The target was a carrier domain-containing protein from Micromonospora.

Target sequence: MDDIERAIHDFIADVLLEGEDISFDERTPLLEHRLIDSLNVEELIAFVESTYSITLSDWPHSKWETIQNMAGLIRAHSPTISGGRHAQNRRHA

Starting nanobody, numbered sequentially along the chain: QVQLVESGGGVVQAGGSLRLSCAASGSISSVHVMAWYRQAPGNVRRLVAAIFRRSGSTNYEDSVRGRFTISRDNAENTVSLQMNSLKPEDTAIYYCNVFFRSAETGRILNSWGQGTQVTVSS

Predicted structure:
Amino acid sequence: MDDIERAIHDFIADVLLEGEDISFDERTPLLEHRLIDSLNVEELIAFVESTYSITLSDWPHSKWETIQNMAGLIRAHSPTISGGRHAQNRRHA
Amino acid sequence: QVQLVESGGGVVQAGGSLRLSCAASGSISSVHVMAWYRQAPGNVRRLVAAIFRRSGSTNYEDSVRGRFTISRDNAENTVSLQMNSLKPEDTAIYYCNVFFRSAETGRILNSWGQGTQVTVSS
Repeated sequence: MDDIERAIHDFIADVLLEGEDISFDERTPLLEHRLIDSLNVEELIAFVESTYSITLSDWPHSKWETIQNMAGLIRAHSPTISGGRHAQNRRHA
Repeated sequence: QVQLVESGGGVVQAGGSLRLSCAASGSISSVHVMAWYRQAPGNVRRLVAAIFRRSGSTNYEDSVRGRFTISRDNAENTVSLQMNSLKPEDTAIYYCNVFFRSAETGRILNSWGQGTQVTVSS
């Protein structure tokens, strides 16, 4: 996992699951397997949006149903990401 | 409801060190994530470092890894950022952010500090 995926993973594991021994990785569908309920989704969205300056709620769940998918959206659309891309691309459909 | 008090910013020469501190208080059952962000002029605010309460896990922006160290004092809900080997590109307003369980609502919420300026002169 890269730093973005690790940060999201750690938020889910430590904050939302509160250390419950549930195995998951960057490819695990979060809602389909009830890893996260609908209340916790709002908290996860708030974390991602505040951390990476992205409006995740503008995409349907199918675009970010895994940590890997979320990280992909962040890399493509977040103005905070450096790493050889122009991070000033704005979200437009 | 929740107050964040930041301190430790200032002006320093390249190669120098600073230590930032942030204390959270108010209607808090528990503090789960404490983090530092920074915003340079004309740029968006971005994560510098975060520390998680349960695991003690830390996350760092690549450009500060090995130079900055985040730490927390769980008894006082205080997070610190030790910044060593400072460079002019570290110049920014540094913001404290916490994710906490509200004593009033039981929900996980976040709060931001007012920001503290760090200026590194070459």

All structures and effects on binding described here came from computational predictions of the interface, and none was measured.

The first candidate carried F52Y in the nanobody's CDR2, and predicted affinity fell. The substitution added a hydroxyl to the aromatic ring, but neither version could be placed reliably on the target, so no contact explained the loss. The starting design remained the parent sequence.

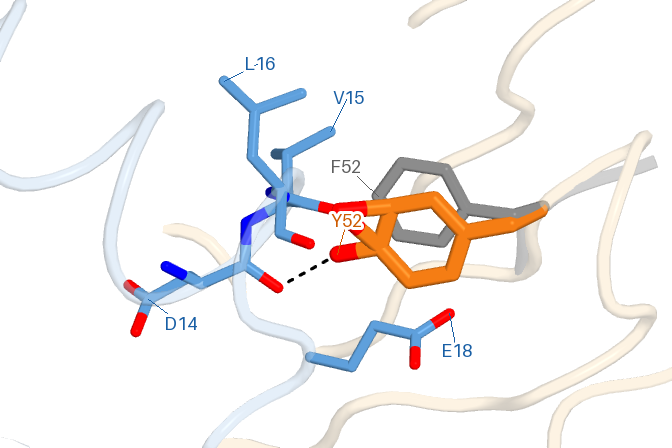
F52Y near target Asp14, Val15, Leu16 and Glu18, with the old binder laid onto the new pose, the old side chain gray, the new one orange and target residues blue. The close-ups each come from a single predicted structure, whose polar contacts are dashed; the text goes by what most predictions agree on, which may be fewer bonds.

F52L, at the same position, also lowered predicted affinity. The ring gave way to a smaller, branched side chain, but the binding mode was still too uncertain to interpret. Phe52 stayed.

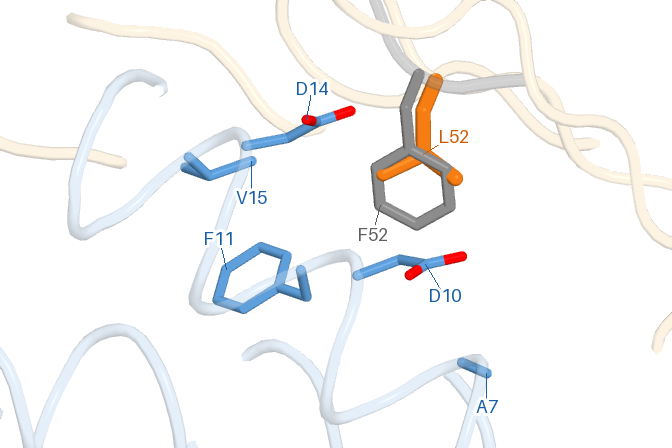
F52L with target Ala7, Asp10, Phe11, Asp14 and Val15.

With N59L in CDR2, predicted affinity rose sharply. The nanobody now had a well-defined placement, in which its Leu59 rested against Ala7 on a target helix. Replacing a polar amide with a hydrocarbon probably suited the alanine's methyl group, although the uncertain earlier structure allowed no direct comparison. This candidate became the parent sequence.

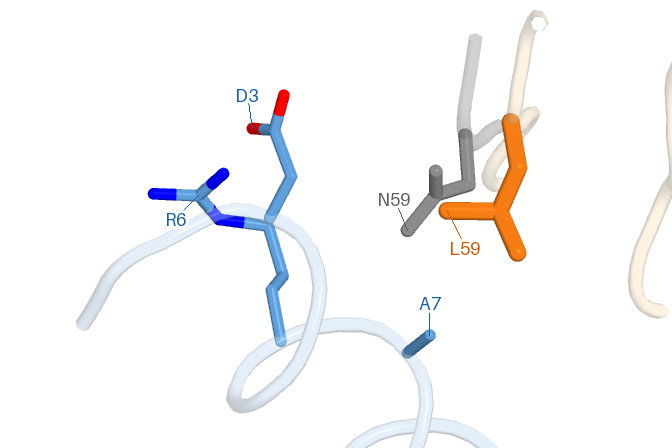
N59L beside target Asp3, Arg6 and Ala7.

F99W in CDR3 raised predicted affinity again. Phe99 had lain against target Phe11, Ala46 and Phe47, and tryptophan kept these partners while reaching Glu43, suggesting that its larger ring covered this mostly nonpolar helical surface more fully. Elsewhere, binder His32 settled against target Glu18 and gained hydrogen bonds to it and to the Asp14 backbone. Binder Val33 lost its packing with target Phe11, and binder Ile108 lost a backbone hydrogen bond to target Glu43. The substitution was carried forward.

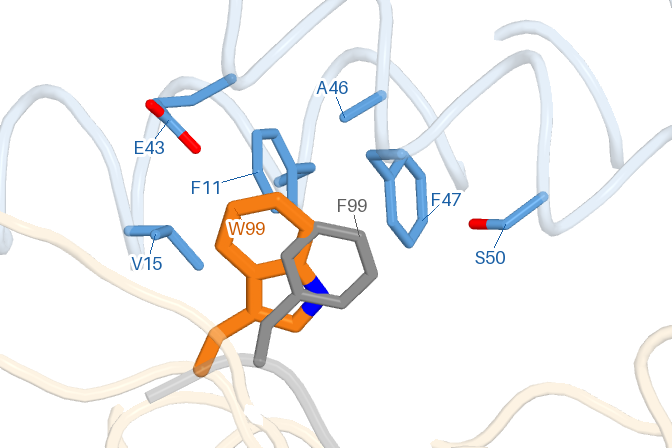
F99W among target Phe11, Val15, Glu43, Ala46, Phe47 and Ser50.

Predicted affinity held steady with R101N in CDR3. Arg101 had formed a salt bridge with target Glu18, which the shorter, neutral asparagine only grazed, and the hydrogen bond from binder His32 to Glu18 also disappeared. These polar links apparently contributed little net benefit, perhaps because water could replace them. The parent sequence kept Arg101.

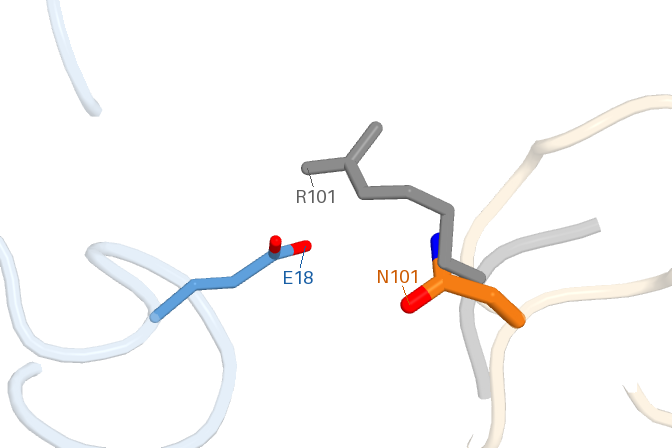
R101N beside target Glu18.

V31I in CDR1 left predicted affinity about the same and was not adopted. Neither residue made a lasting contact with the target, so the extra carbon presumably had nothing to bury itself against.

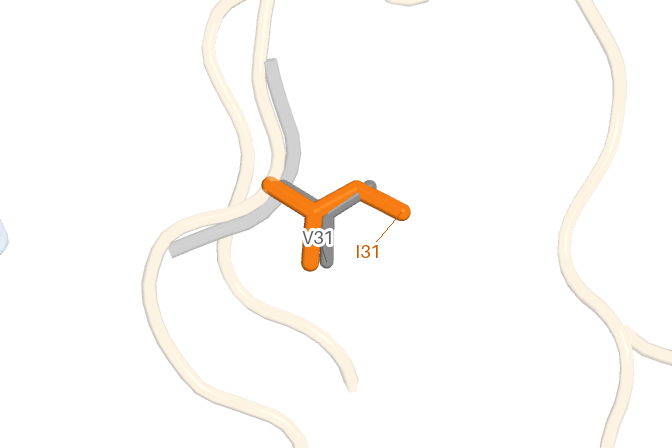
V31I, with no target residue near enough to draw.

The CDR3 substitution I108Y brought a steep fall in predicted affinity. Ile108 had leaned on target Val15. Tyrosine preserved that contact, hydrogen-bonded to the Val15 backbone, and both packed against and hydrogen-bonded to target Glu18. Binder His32, however, lost its own packing and hydrogen bond with Glu18. The bulky ring may have gained its contacts at a neighbor's expense, though this hardly accounted for the size of the fall. The candidate was discarded.

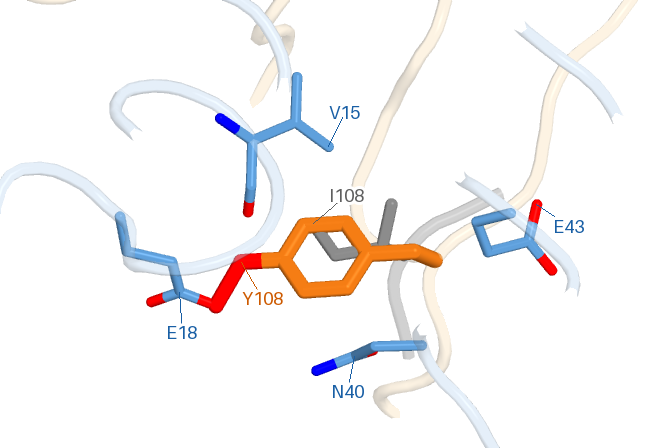
I108Y with target Val15, Glu18, Asn40 and Glu43.

H32Y in CDR1 made no appreciable difference to predicted affinity. Like histidine, tyrosine sat against target Val15 and Glu18 and hydrogen-bonded to the glutamate, although it lacked the bond to the Asp14 backbone. Either polar ring seemed able to serve here, and His32 was retained.

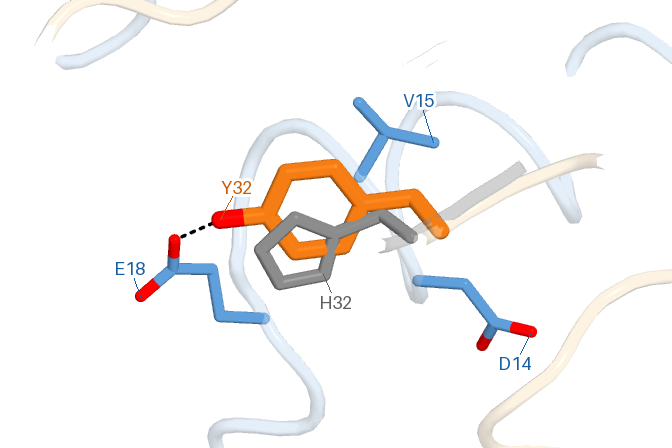
H32Y near target Asp14, Val15 and Glu18.

When F52L was tried again, now alongside Leu59 and Trp99, predicted affinity fell sharply. Binder Phe52 had spanned Asp10, Phe11 and Asp14 along a target helix. Leucine still met the aspartates but no longer packed against Phe11, which pointed to the contact between aromatic rings as the valuable one. The parent sequence was unchanged.

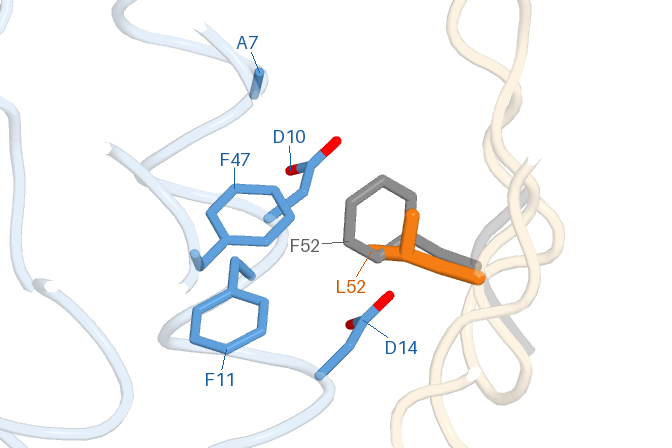
F52L with target Ala7, Asp10, Phe11, Asp14 and Phe47.

The candidate bearing S57T in CDR2 roughly matched the parent sequence in predicted affinity. Serine and threonine each offered a hydroxyl, and each hydrogen-bonded to target Asp10. The added methyl group brought no evident advantage, and Ser57 stayed.

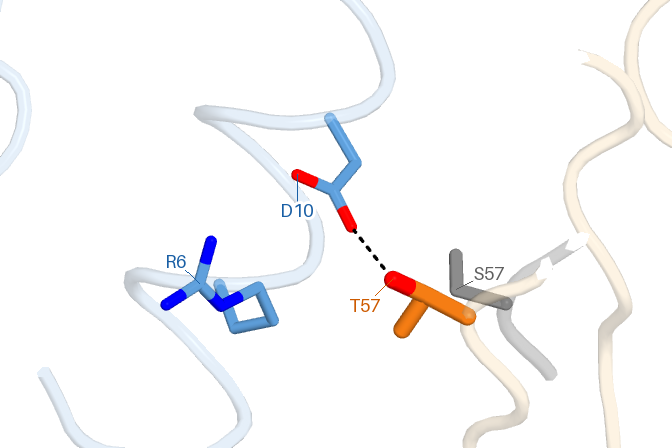
S57T beside target Arg6 and Asp10.

Predicted affinity fell with F52M in CDR2. Methionine, like leucine, kept the contacts with target Asp10 and Asp14 and gave up the one with Phe11. A flexible nonpolar chain thus seemed an inadequate stand-in for the ring, though the contacts did not show why it cost less than leucine. Phe52 was kept.

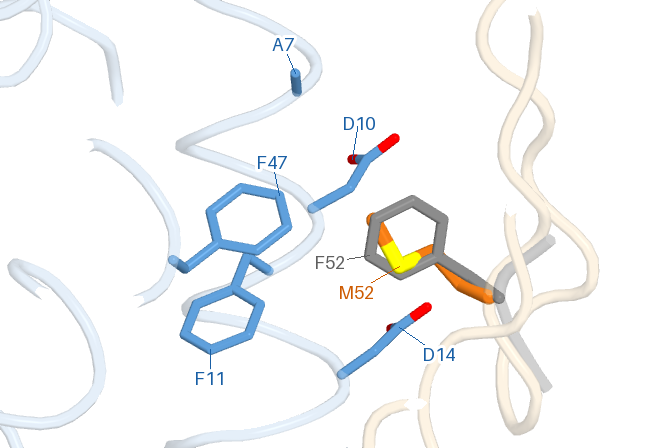
F52M with target Ala7, Asp10, Phe11, Asp14 and Phe47.

R107H in CDR3 had little effect on predicted affinity. Arginine had only brushed target Leu39, and histidine found no consistent partner, as might be expected at the margin of an interface. The substitution was set aside.

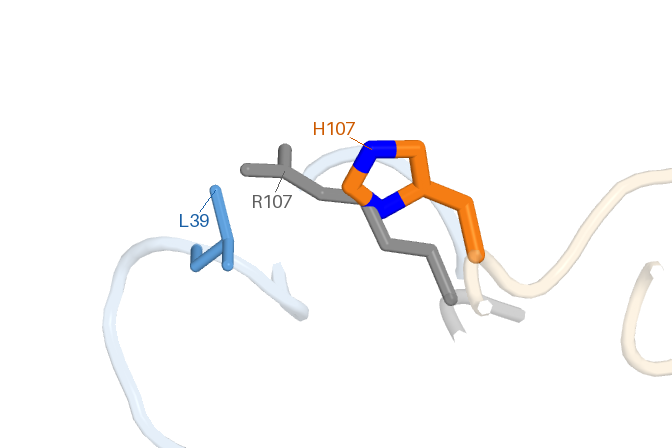
R107H near target Leu39.

V33Y in CDR1 produced a large rise in predicted affinity. Valine had made only glancing contact with target Val15, whereas tyrosine extended to target Phe47. Binder Phe52 also gained packing against Val15, while binder His32 lost its hydrogen bond to the target Asp14 backbone. The new ring plausibly filled out an aromatic cluster around the target's phenylalanines, outweighing the lost polar link. This candidate became the parent sequence.

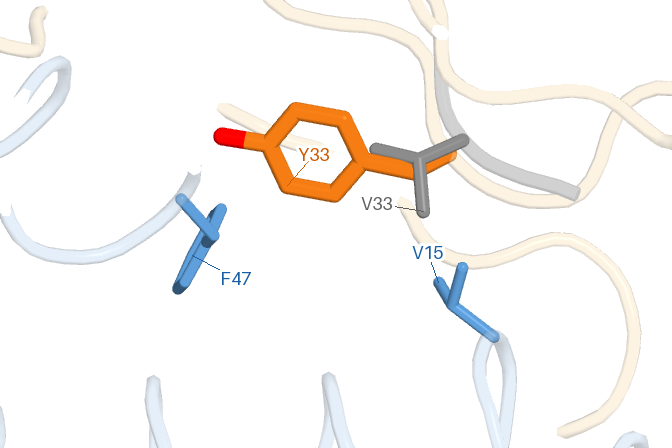
V33Y with target Val15 and Phe47.

With W99I in CDR3, predicted affinity fell steeply. Tryptophan had by now covered target Phe11, Val15, Glu43, Ala46 and Phe47, but isoleucine reached only Phe11 and Val15. Binder framework residues Val44 and Arg45 also lost their contacts with target Ser53, and binder His32 traded its hydrogen bond to Glu18 for one to the Asp14 backbone. Together with the earlier gain over phenylalanine, this suggested that the position needed a broad ring to bridge the target's helices. Trp99 remained.

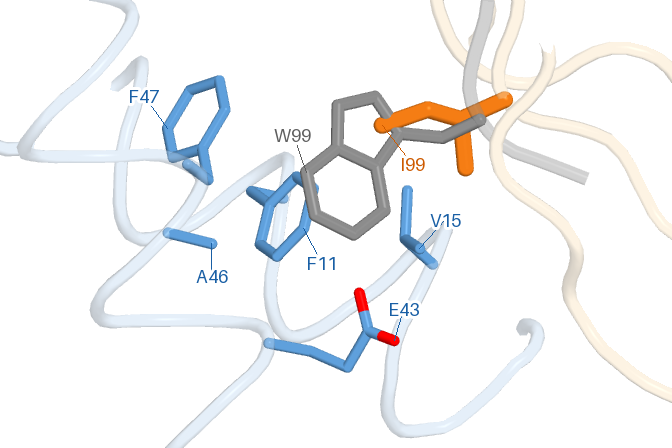
W99I among target Phe11, Val15, Glu43, Ala46 and Phe47.

I108L in CDR3 left predicted affinity level and was not retained. In this parent sequence, isoleucine only skimmed target Val15, Glu18 and Glu43. Leucine fitted more closely against Val15 and Glu43, while the hydrogen bond from binder His32 to Glu18 was lost. Since that loss was tolerated here, it was unlikely to have been the sole problem with tyrosine at this position.

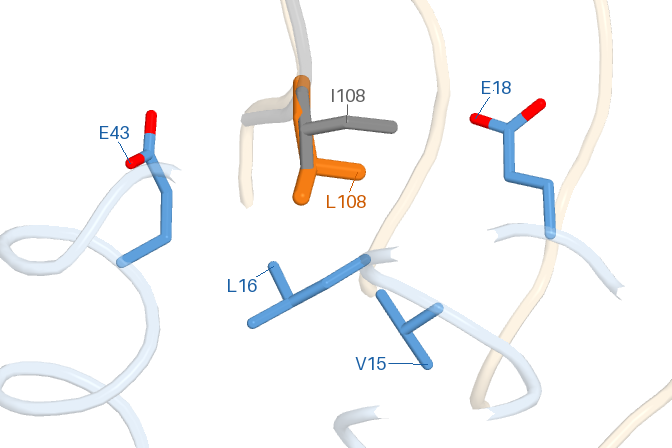
I108L with target Val15, Leu16, Glu18 and Glu43.

Predicted affinity scarcely moved with T58V in CDR2. Thr58 had hydrogen-bonded through its backbone to target Arg6, whereas the similarly shaped but nonpolar valine made no persistent contact. The bond appeared dispensable, but the parent sequence kept threonine.

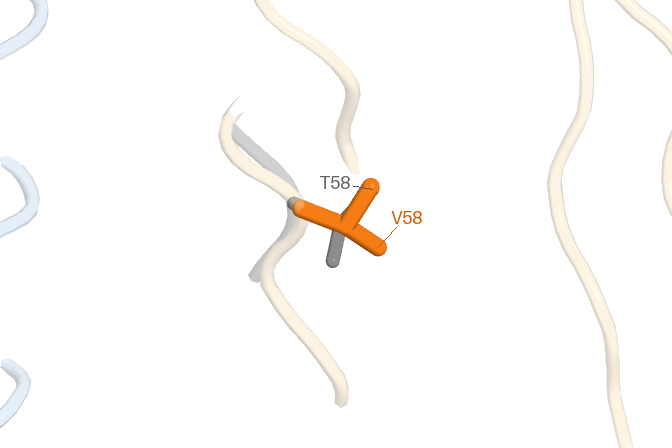
T58V, with no target residue close enough to be shown.

L59I in CDR2 likewise left predicted affinity essentially unchanged. Both isomers rested on target Ala7, suggesting that nonpolar contact mattered more than where the side chain branched. Leu59 stayed.

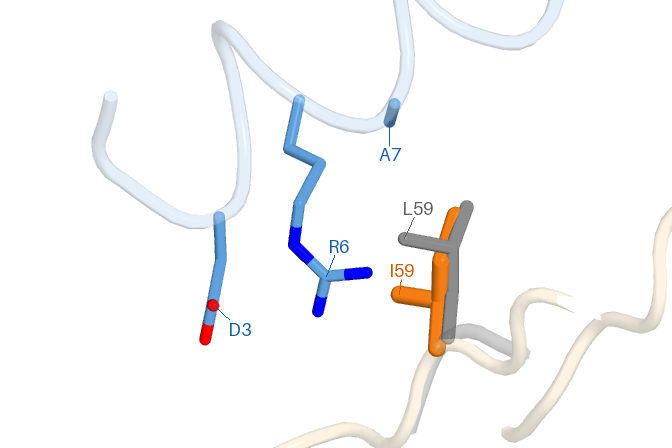
L59I beside target Asp3, Arg6 and Ala7.

The best design combined N59L, F99W and V33Y. Its interface was modelled with confidence, and its predicted affinity was far above that of the starting nanobody.

Final sequence: QVQLVESGGGVVQAGGSLRLSCAASGSISSVHYMAWYRQAPGNVRRLVAAIFRRSGSTLYEDSVRGRFTISRDNAENTVSLQMNSLKPEDTAIYYCNVWFRSAETGRILNSWGQGTQVTVSS

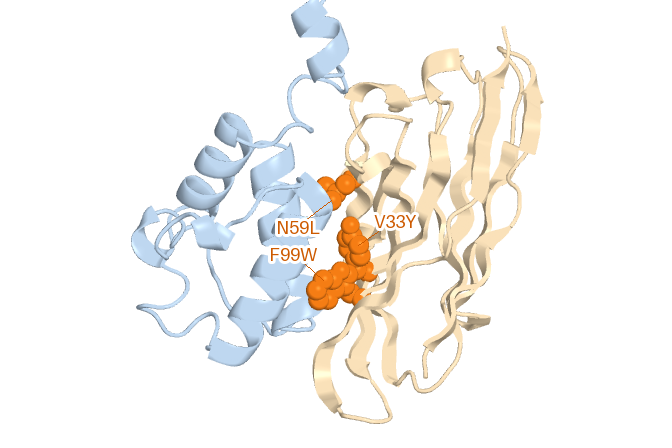
The final complex, with the target pale blue, the binder pale orange and the side chains changed by V33Y, N59L and F99W as orange spheres.

Overall, the predictions favored aromatic coverage of the nonpolar patch formed by target Phe11, Val15, Ala46 and Phe47. On the binder, this meant tryptophan at 99, tyrosine at 33 and phenylalanine at 52, supported by leucine or isoleucine at 59 against target Ala7. A polar ring, either histidine or tyrosine, suited binder position 32 beside target Val15 and Glu18.

Polar contacts surrounded this core. Binder Ser55 and Ser57 hydrogen-bonded to target Asp14 and Asp10, respectively, and binder Arg101 paired with target Glu18. From the framework, Tyr37 hydrogen-bonded to target Thr51 and Arg65 paired with target Asp3. The framework contacts and Ser55 went untested, while the substitutions tried at 31, 57, 58, 101 and 107 were about neutral. The changes to avoid, according to the predictions, were aliphatic replacements for the rings at 52 and 99, tyrosine at 108 and, on the weaker evidence of an uncertain complex, tyrosine at 52.